# Reading a nanobody interface on a winged helix-turn-helix protein

The target is an ArnR1-like winged helix-turn-helix domain-containing protein, or one domain of it: MSSSRRKPSEIVLEILDCIVDKGEATRWDLTKILGTTWQFHHWIEDFLLKERFITERKEKNHYFYSITDLGVQFYELLKNGKLLKAFIKISGKRLRR

The starting binder is a nanobody (VHH) of 121 residues: EVQLVESGGGLVQPGGSLTLSCAASGSVRFFAALAWYRQAPGKKRELVAGIRISGRTDYMDSVKGRFTISRDNAKNSVYLQMNSLRAEDTAVYYCTARKYVPGTGRIEDYWGQGTLVTVSS

Structure prediction before any mutation:
């Protein structure tokens, strides 16, 4: 499915494209993009949710993800290639243990 | 508060062209989708074209290849370019905007007042 050699910016764009296209994405929608539980934790929980670019809501046994106003600003900058510096900083904080 | 203001409707001959415009107050970049619907006399309101914040577009079958939807986030505007117009395109055209309220699951839909397009000799 997705290549293990995708750049961080490409992975995040794919996630955000899915969320904005659907309005709300399910956990399954995002798992299909990311492929592994580790990548889900890394990109959804430890980055996008933590930075408040997206928000999570729970309804019964389902999780839904929607983009925040801050997330839209980030998404637009990312699409225009204006976030390279911020991505370098975020990538430098990623755990590679 | 969101207001949608349509313009560009009018009378046009078959085979002609018309551009509909819709200006949204507030931030258009926060709407998940912008769309044009139309309603002809005696018919149900139908989706004509939609465009998402990502740029993805959708069209009803009968207008594919003739109509083009676009959005300009800097101007808070959405447009419908209508080419090769036919009598069956005669309708009131409505600009619409859909917002997903983050974290709530609520959907807010906004509608313009409509602009009349008449295709007639």

The site on the target includes helical residues from Asp17 to Asp21 and from Asp69 to Lys79, the strand residues Thr55, Arg57, Ser66 and Ile67, and the loop residues Gly23, Glu24 and Thr68. Numbering runs sequentially along each chain and follows no antibody scheme.

Nothing here is measured: all structures and effects on binding are a model's predictions. Each mutant is made from, and compared with, the best variant so far, called the working design.

## 1. F30Y

The binder's Phe30, in CDR1, rests against target Asp69 and Val72. What happens when its ring acquires a hydroxyl?

The result is a predicted gain, and F30Y is kept. Tyr30 has the same partners, while binder Arg29 forms a salt bridge with target Glu76 and binder Ile53 shifts from target Val72 to Tyr75. A ring with a polar tip may suit this partly polar surface.

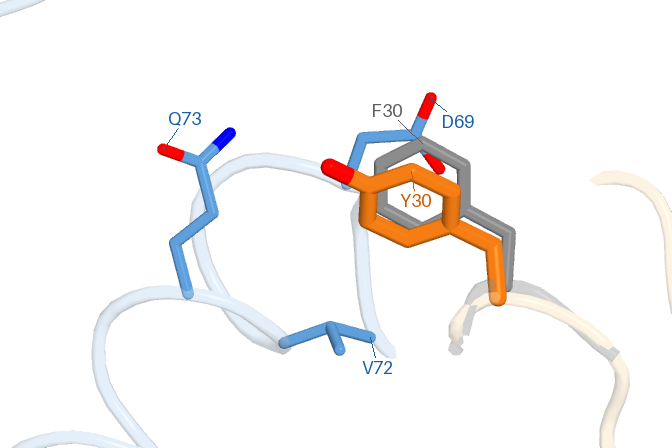
F30Y beside target Asp69, Val72 and Gln73, with the old side chain gray, the new one orange and target residues blue. Only one of the repeated predictions is pictured each time, with dashes for its possible hydrogen bonds; some don't hold up in repeat predictions, and the text doesn't count them.

## 2. Y100I

In CDR3, Tyr100 lies over target Gly23. Can isoleucine do the same job?

The model predicts a large loss and cannot place the binder reliably. Glycine leaves the target's backbone exposed, and a side chain that branches at its first carbon may fit it less well than a flat group.

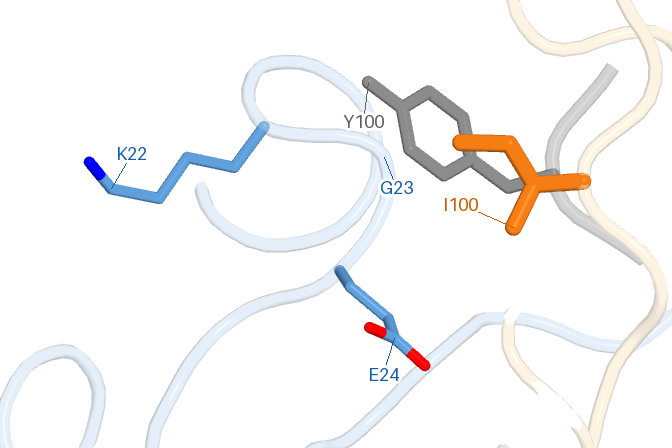
Y100I near target Lys22, Gly23 and Glu24.

## 3. R52K

Arg52, in CDR2, leans on target Asp21 and hydrogen-bonds to its backbone. Is lysine, also positively charged, an equivalent?

In this design it brings a large predicted loss, with no dependable binding pose. Arginine's broad, flat tip may reach the backbone more easily from the loops as they now stand.

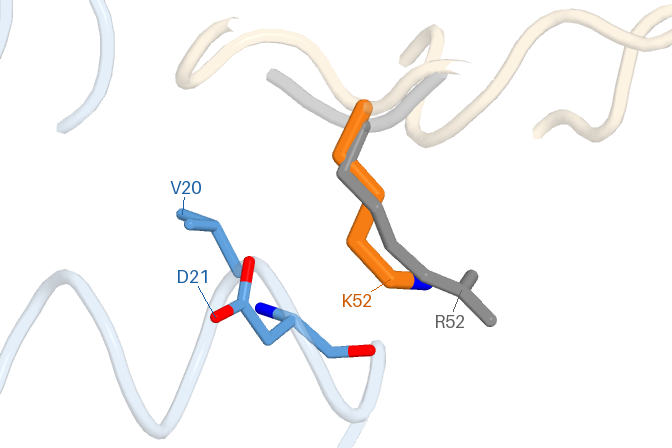
R52K laid onto the earlier design's pose, by target Val20 and Asp21.

## 4. Y30I/R56P

Binder Tyr30 touches target Asp69 and Val72, while Arg56 in CDR2 makes a salt bridge with target Asp21. How do isoleucine and proline fare in their places?

Together they cause a large predicted loss, and the complex becomes uncertain. One change removes a ring, while the other removes a charge and restricts the backbone. This mutant cannot separate their effects.

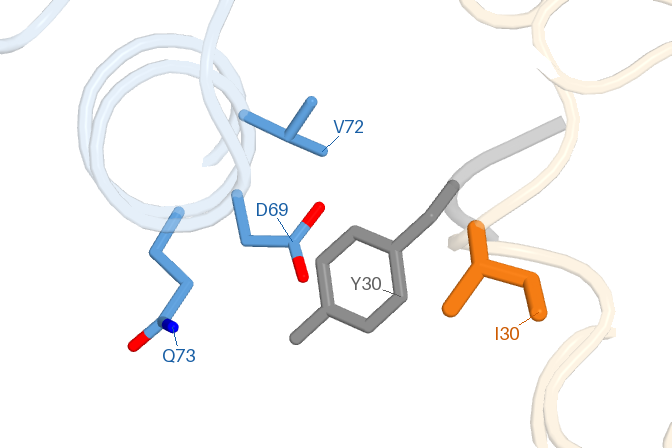
Y30I laid onto the earlier design's pose, near target Asp69, Val72 and Gln73.

## 5. A33L

Ala33, in CDR1, has no lasting contact with the target. Does a larger side chain matter here?

A predicted gain follows, so A33L joins the working design. Leu33 has no lasting contact either, but binder Ile53 regains target Val72, and binder Arg56 loses its salt bridge to target Asp21. Leucine may act indirectly, through packing within the nanobody.

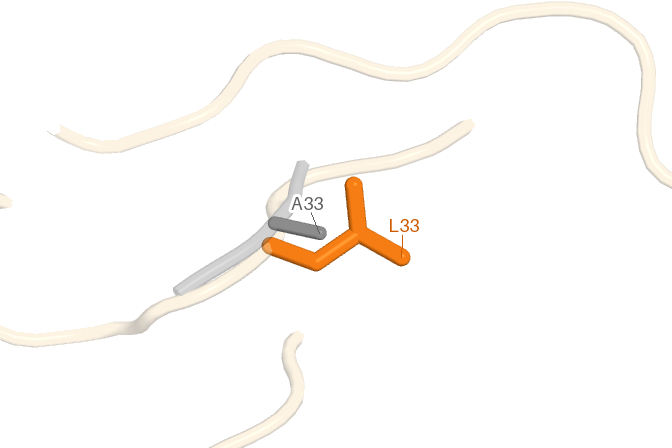
A33L, with no target residue close enough to be drawn.

## 6. G103R

The backbone of Gly103, in CDR3, hydrogen-bonds to target Thr55 and Ser66. What does adding an arginine side chain do?

The predicted loss is large, and no convincing pose remains. The loop probably approaches the strands too closely for such bulk, and nearby target Arg57 could repel the added charge.

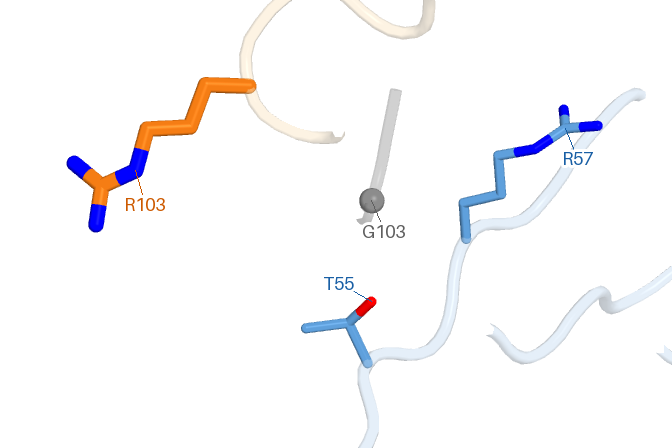
G103R laid onto the earlier design's pose, beside target Thr55 and Arg57.

## 7. S54Y

Ser54, in CDR2, hydrogen-bonds to target Asp21 and, through its backbone, to target Lys79. Can tyrosine's hydroxyl serve instead?

This mutant shows a large predicted loss, with the binder's position unresolved. Tyrosine holds its hydroxyl much farther out, so it likely overshoots serine's partner and crowds the helices.

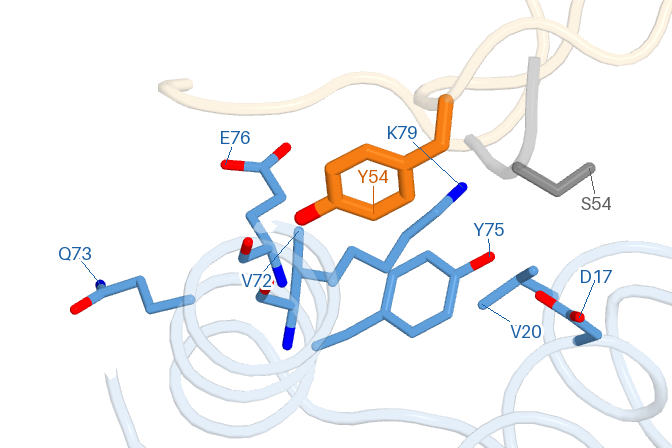
S54Y laid onto the earlier design's pose, among target residues including Asp17, Val20, Tyr75 and Lys79.

## 8. Y30L

In the working design, Tyr30 contacts target Asp69 and Val72 and also hydrogen-bonds to target Gln73. How does leucine compare?

It gives a predicted loss. Leu30 sits against target Thr68 and Asp69, leaving Val72 and Gln73, which may account for the decline. Binder Lys99 also loses a salt bridge to target Asp69 and binder Tyr100 leaves target Glu24, although binder Arg56 recovers its bridge.

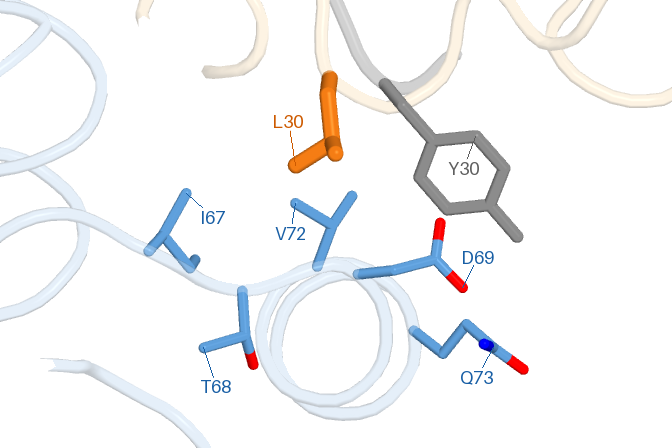
Y30L with target Thr68, Asp69, Val72 and Gln73.

## 9. Y30K

Of binder Tyr30's partners on the target, Asp69 is acidic, Val72 nonpolar and Gln73 polar. Would lysine suit that mixture?

A large loss is predicted, and the model settles on no clear arrangement. Any attraction to the aspartate seems a poor exchange for the ring's broad packing surface.

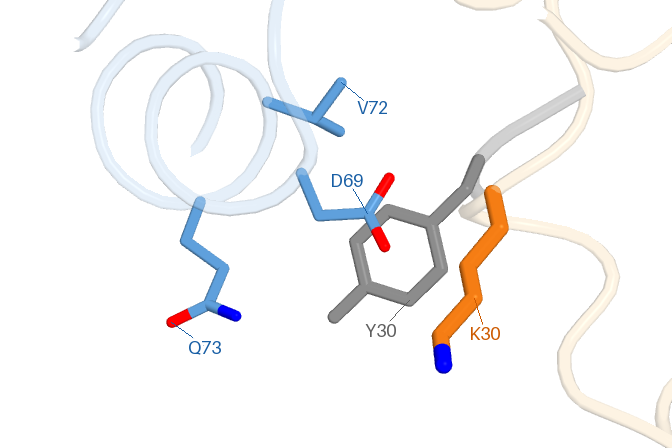
Y30K laid onto the earlier design's pose, near target Asp69, Val72 and Gln73.

## 10. Y100F

Binder Tyr100 now covers target Gly23 and Glu24. What follows if only its hydroxyl is removed?

Predicted binding is essentially unchanged, and the working design keeps tyrosine. Phe100 touches the same residues, suggesting that the hydroxyl contributes little.

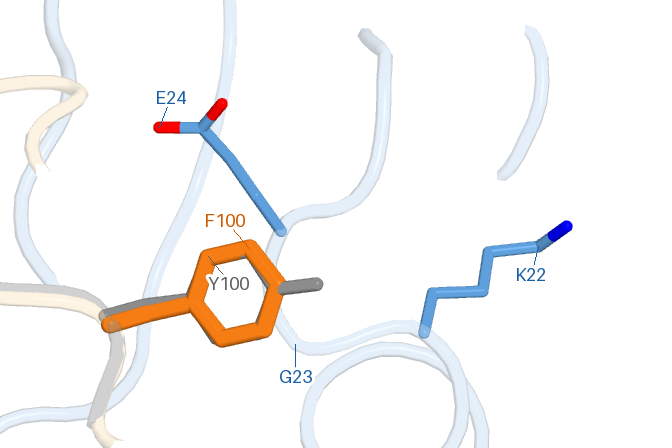
Y100F beside target Lys22, Gly23 and Glu24.

## 11. Y30I

Binder Tyr30 still engages target Asp69, Val72 and Gln73. What does isoleucine do there without an accompanying proline?

Alone, it produces a large predicted loss. Ile30 retains only target Val72, while binder Arg29 and Tyr100 lose target Glu76 and Glu24, respectively. New links from binder Arg56 to target Asp21 and binder Asn73 to target Glu76 do not compensate. Isoleucine probably lacks the ring's reach along the helix.

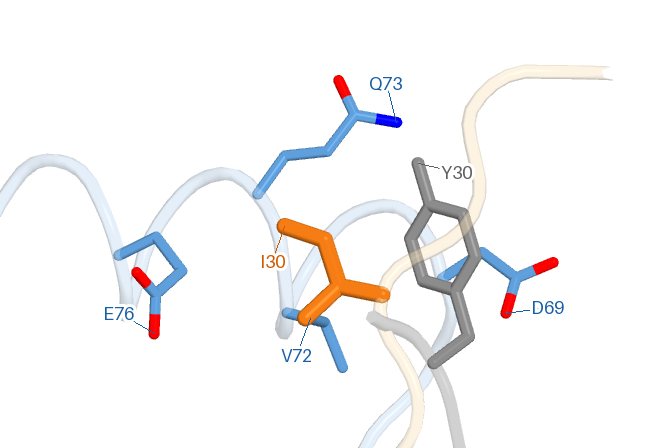
Y30I with target Asp69, Val72, Gln73 and Glu76.

## 12. G103N

Binder Gly103 meets target Thr55 and Ser66 through backbone hydrogen bonds. How does a modest polar side chain fare there?

Asparagine leads to a large predicted loss. Asn103 hydrogen-bonds to target Thr55, but the bond to Ser66 is gone. Together with G103R, this suggests that the loop depends on glycine's small size or backbone freedom.

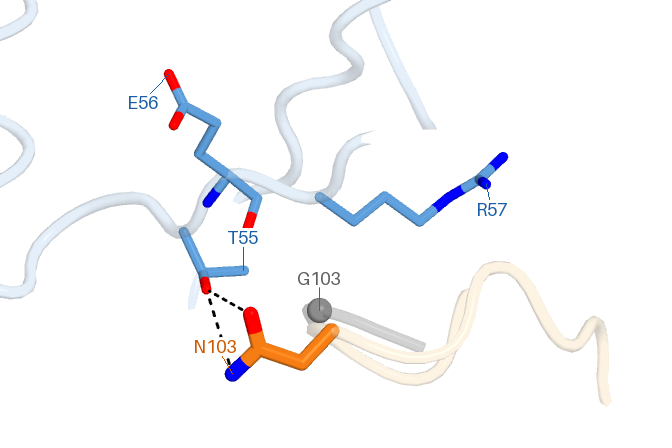
G103N near target Thr55, Glu56 and Arg57.

## 13. A32N/R52K

Ala32, in CDR1, just grazes target Val20 and Gly23, and binder Arg52 holds the backbone of target Asp21. What happens when both change?

The pair yields a predicted gain, and both changes carry forward. Asn32 and Lys52 keep their predecessors' contacts. Binder Tyr30 adds packing against target Gln73, binder Pro102 meets target Ile67, and binder Arg56 bridges to target Asp21 again, while binder Ile53 and Tyr100 release target Val72 and Glu24, respectively.

R52K alone is a large predicted loss in mutant 3, which has neither Asn32 nor Leu33. Lysine's effect therefore seems to depend on its surroundings, though the contacts do not show how.

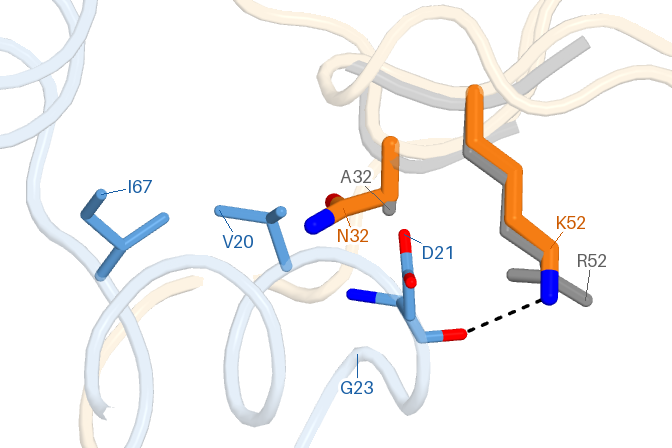
A32N/R52K with target Val20, Asp21, Gly23 and Ile67.

## 14. G103N/G105Y

In CDR3, Gly103 now bonds through its backbone to target Ser66, and Gly105 brushes target Glu24 and Arg57. What if both receive side chains?

The outcome is a large predicted loss, without a trustworthy pose. G103N may be enough to explain it, given mutant 12, so tyrosine's own effect remains unknown.

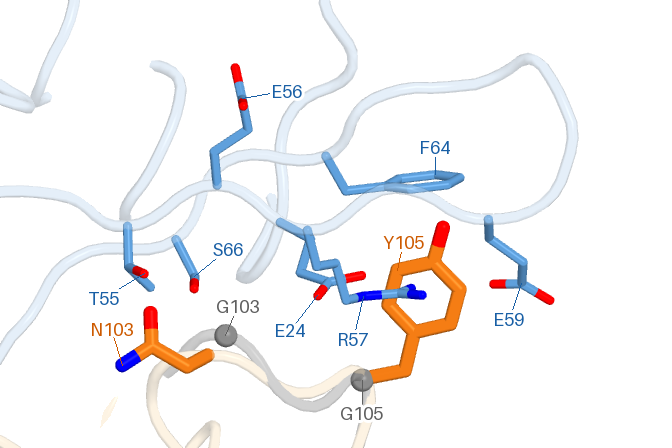
G103N/G105Y laid onto the earlier design's pose, near target residues including Glu24, Thr55, Arg57 and Ser66.

## 15. R29N/G105R

Binder Arg29 forms a salt bridge with target Glu76, whereas binder Gly105 only skims target Glu24 and Arg57. What comes of trading an arginine in CDR1 for one in CDR3?

The trade carries a large predicted loss. Asn29 scarcely reaches target Asp69. Arg105 bridges to target Glu59 but also presses against the like-charged target Arg57. Binder Tyr30 and Ile53 lose target Gln73 and Tyr75, respectively, although new contacts form with target Lys79 and Glu76. Both the missing bridge and the repulsion could contribute.

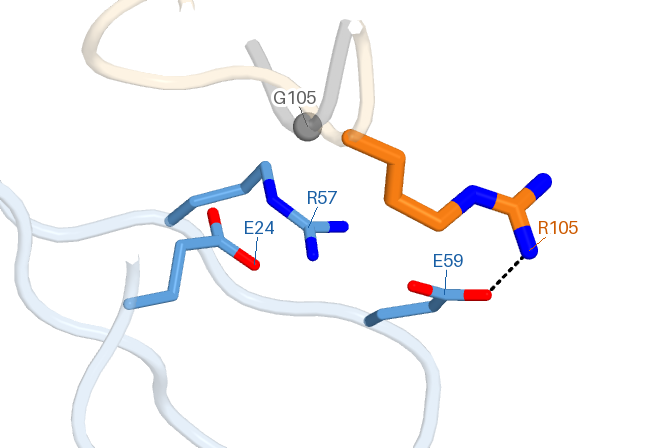
G105R beside target Glu24, Arg57 and Glu59.

## 16. Y100N

Binder Tyr100 rests on target Gly23. How does the smaller, polar asparagine compare?

It earns a predicted gain and enters the working design. Asn100 still touches target Gly23, and binder Ile53 recovers target Val72. Like tyrosine and phenylalanine, and unlike isoleucine, asparagine carries a flat group on an unbranched first carbon. That may be why it fits, though the local contacts do not explain its advantage over tyrosine.

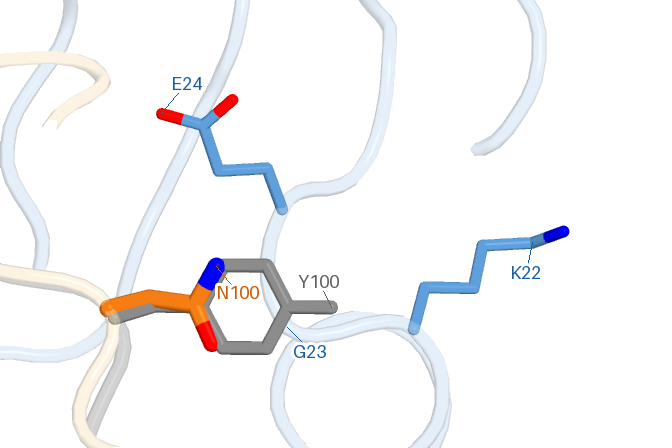
Y100N with target Lys22, Gly23 and Glu24.

## 17. V101S/P102G

In CDR3, Val101 has no consistent target partner, while Pro102 nestles against target Ile67 and Thr68. What does a more flexible pair do?

A predicted loss results. Ser101 likewise finds no partner, Gly102 only grazes target Thr55 and Ser66, and binder Gly103 loses its backbone bond to target Ser66. Removing proline's packing and stiffness is a plausible cause, but neither change is tested alone.

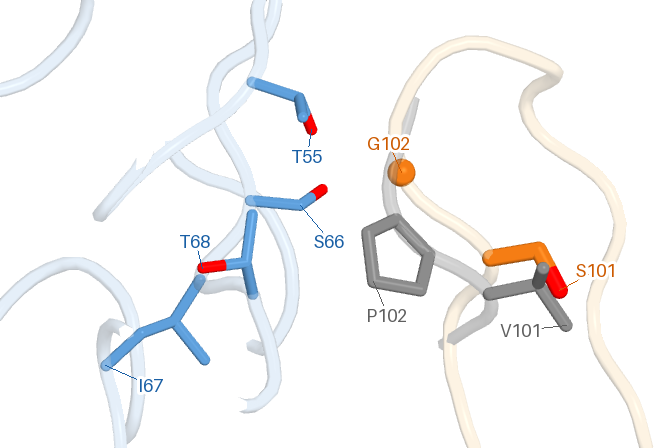
V101S/P102G near target Thr55, Ser66, Ile67 and Thr68.

## 18. R56K

Binder Arg56 now makes only glancing contact with target Asp21. Does lysine make a difference?

The prediction stays about level, so arginine remains. Lys56 touches the aspartate just as lightly, which suggests that either basic side chain can occupy this edge of the interface.

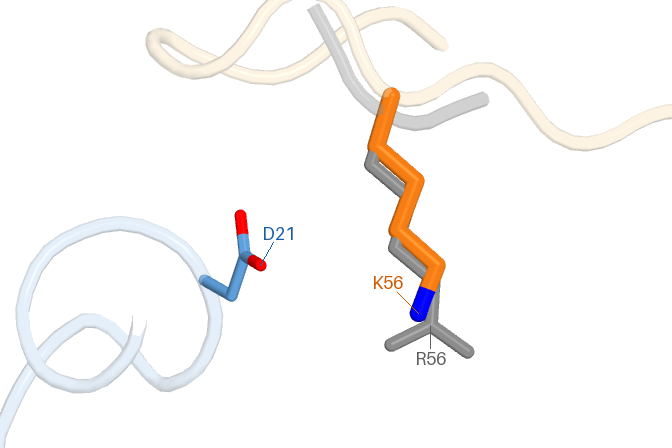
R56K beside target Asp21.

## The resulting design

The best design overall is mutant 16, which carries F30Y/A32N/A33L/R52K/Y100N: EVQLVESGGGLVQPGGSLTLSCAASGSVRYFNLLAWYRQAPGKKRELVAGIKISGRTDYMDSVKGRFTISRDNAKNSVYLQMNSLRAEDTAVYYCTARKNVPGTGRIEDYWGQGTLVTVSS

It shows a large predicted gain over the start, and its interface is modelled with confidence.

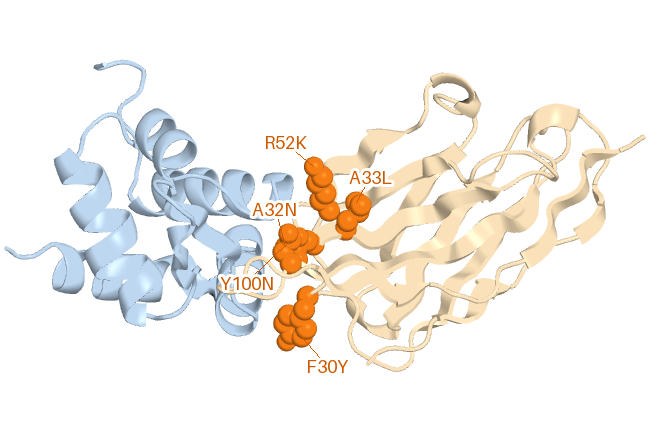
The final complex, with the target pale blue, the binder pale orange and side chains that differ from the start as orange spheres.

## What this target wants from a binder

Along the target helix from Asp69 to Lys79, the predictions favor a mixture of packing and complementary charge. Binder Tyr30 spans target Asp69, Val72 and Gln73 and hydrogen-bonds to the last, while the nonpolar binder Ile53 meets target Val20, Val72 and Tyr75. Binder Arg29 and Lys99 pair with target Glu76 and Asp69, respectively.

Around target Asp21, they favor hydrogen-bond donors: a small serine at binder position 54 and a basic residue at 52, with lysine favored only in designs that also carry Asn32 and Leu33. In CDR3, they favor Asn100 over target Gly23, with an aromatic ring next best, Pro102 against target Ile67 and Thr68, and Gly103 offering its backbone to target Ser66.

The changes to avoid in the binder, on these predictions, are aliphatic residues or lysine at 30, tyrosine's bulk at 54, isoleucine at 100 and added side chains at 103. Loosening positions 101 and 102, or giving up Arg29 while placing a positive charge beside target Arg57, is also disfavored, though that evidence comes only from paired changes.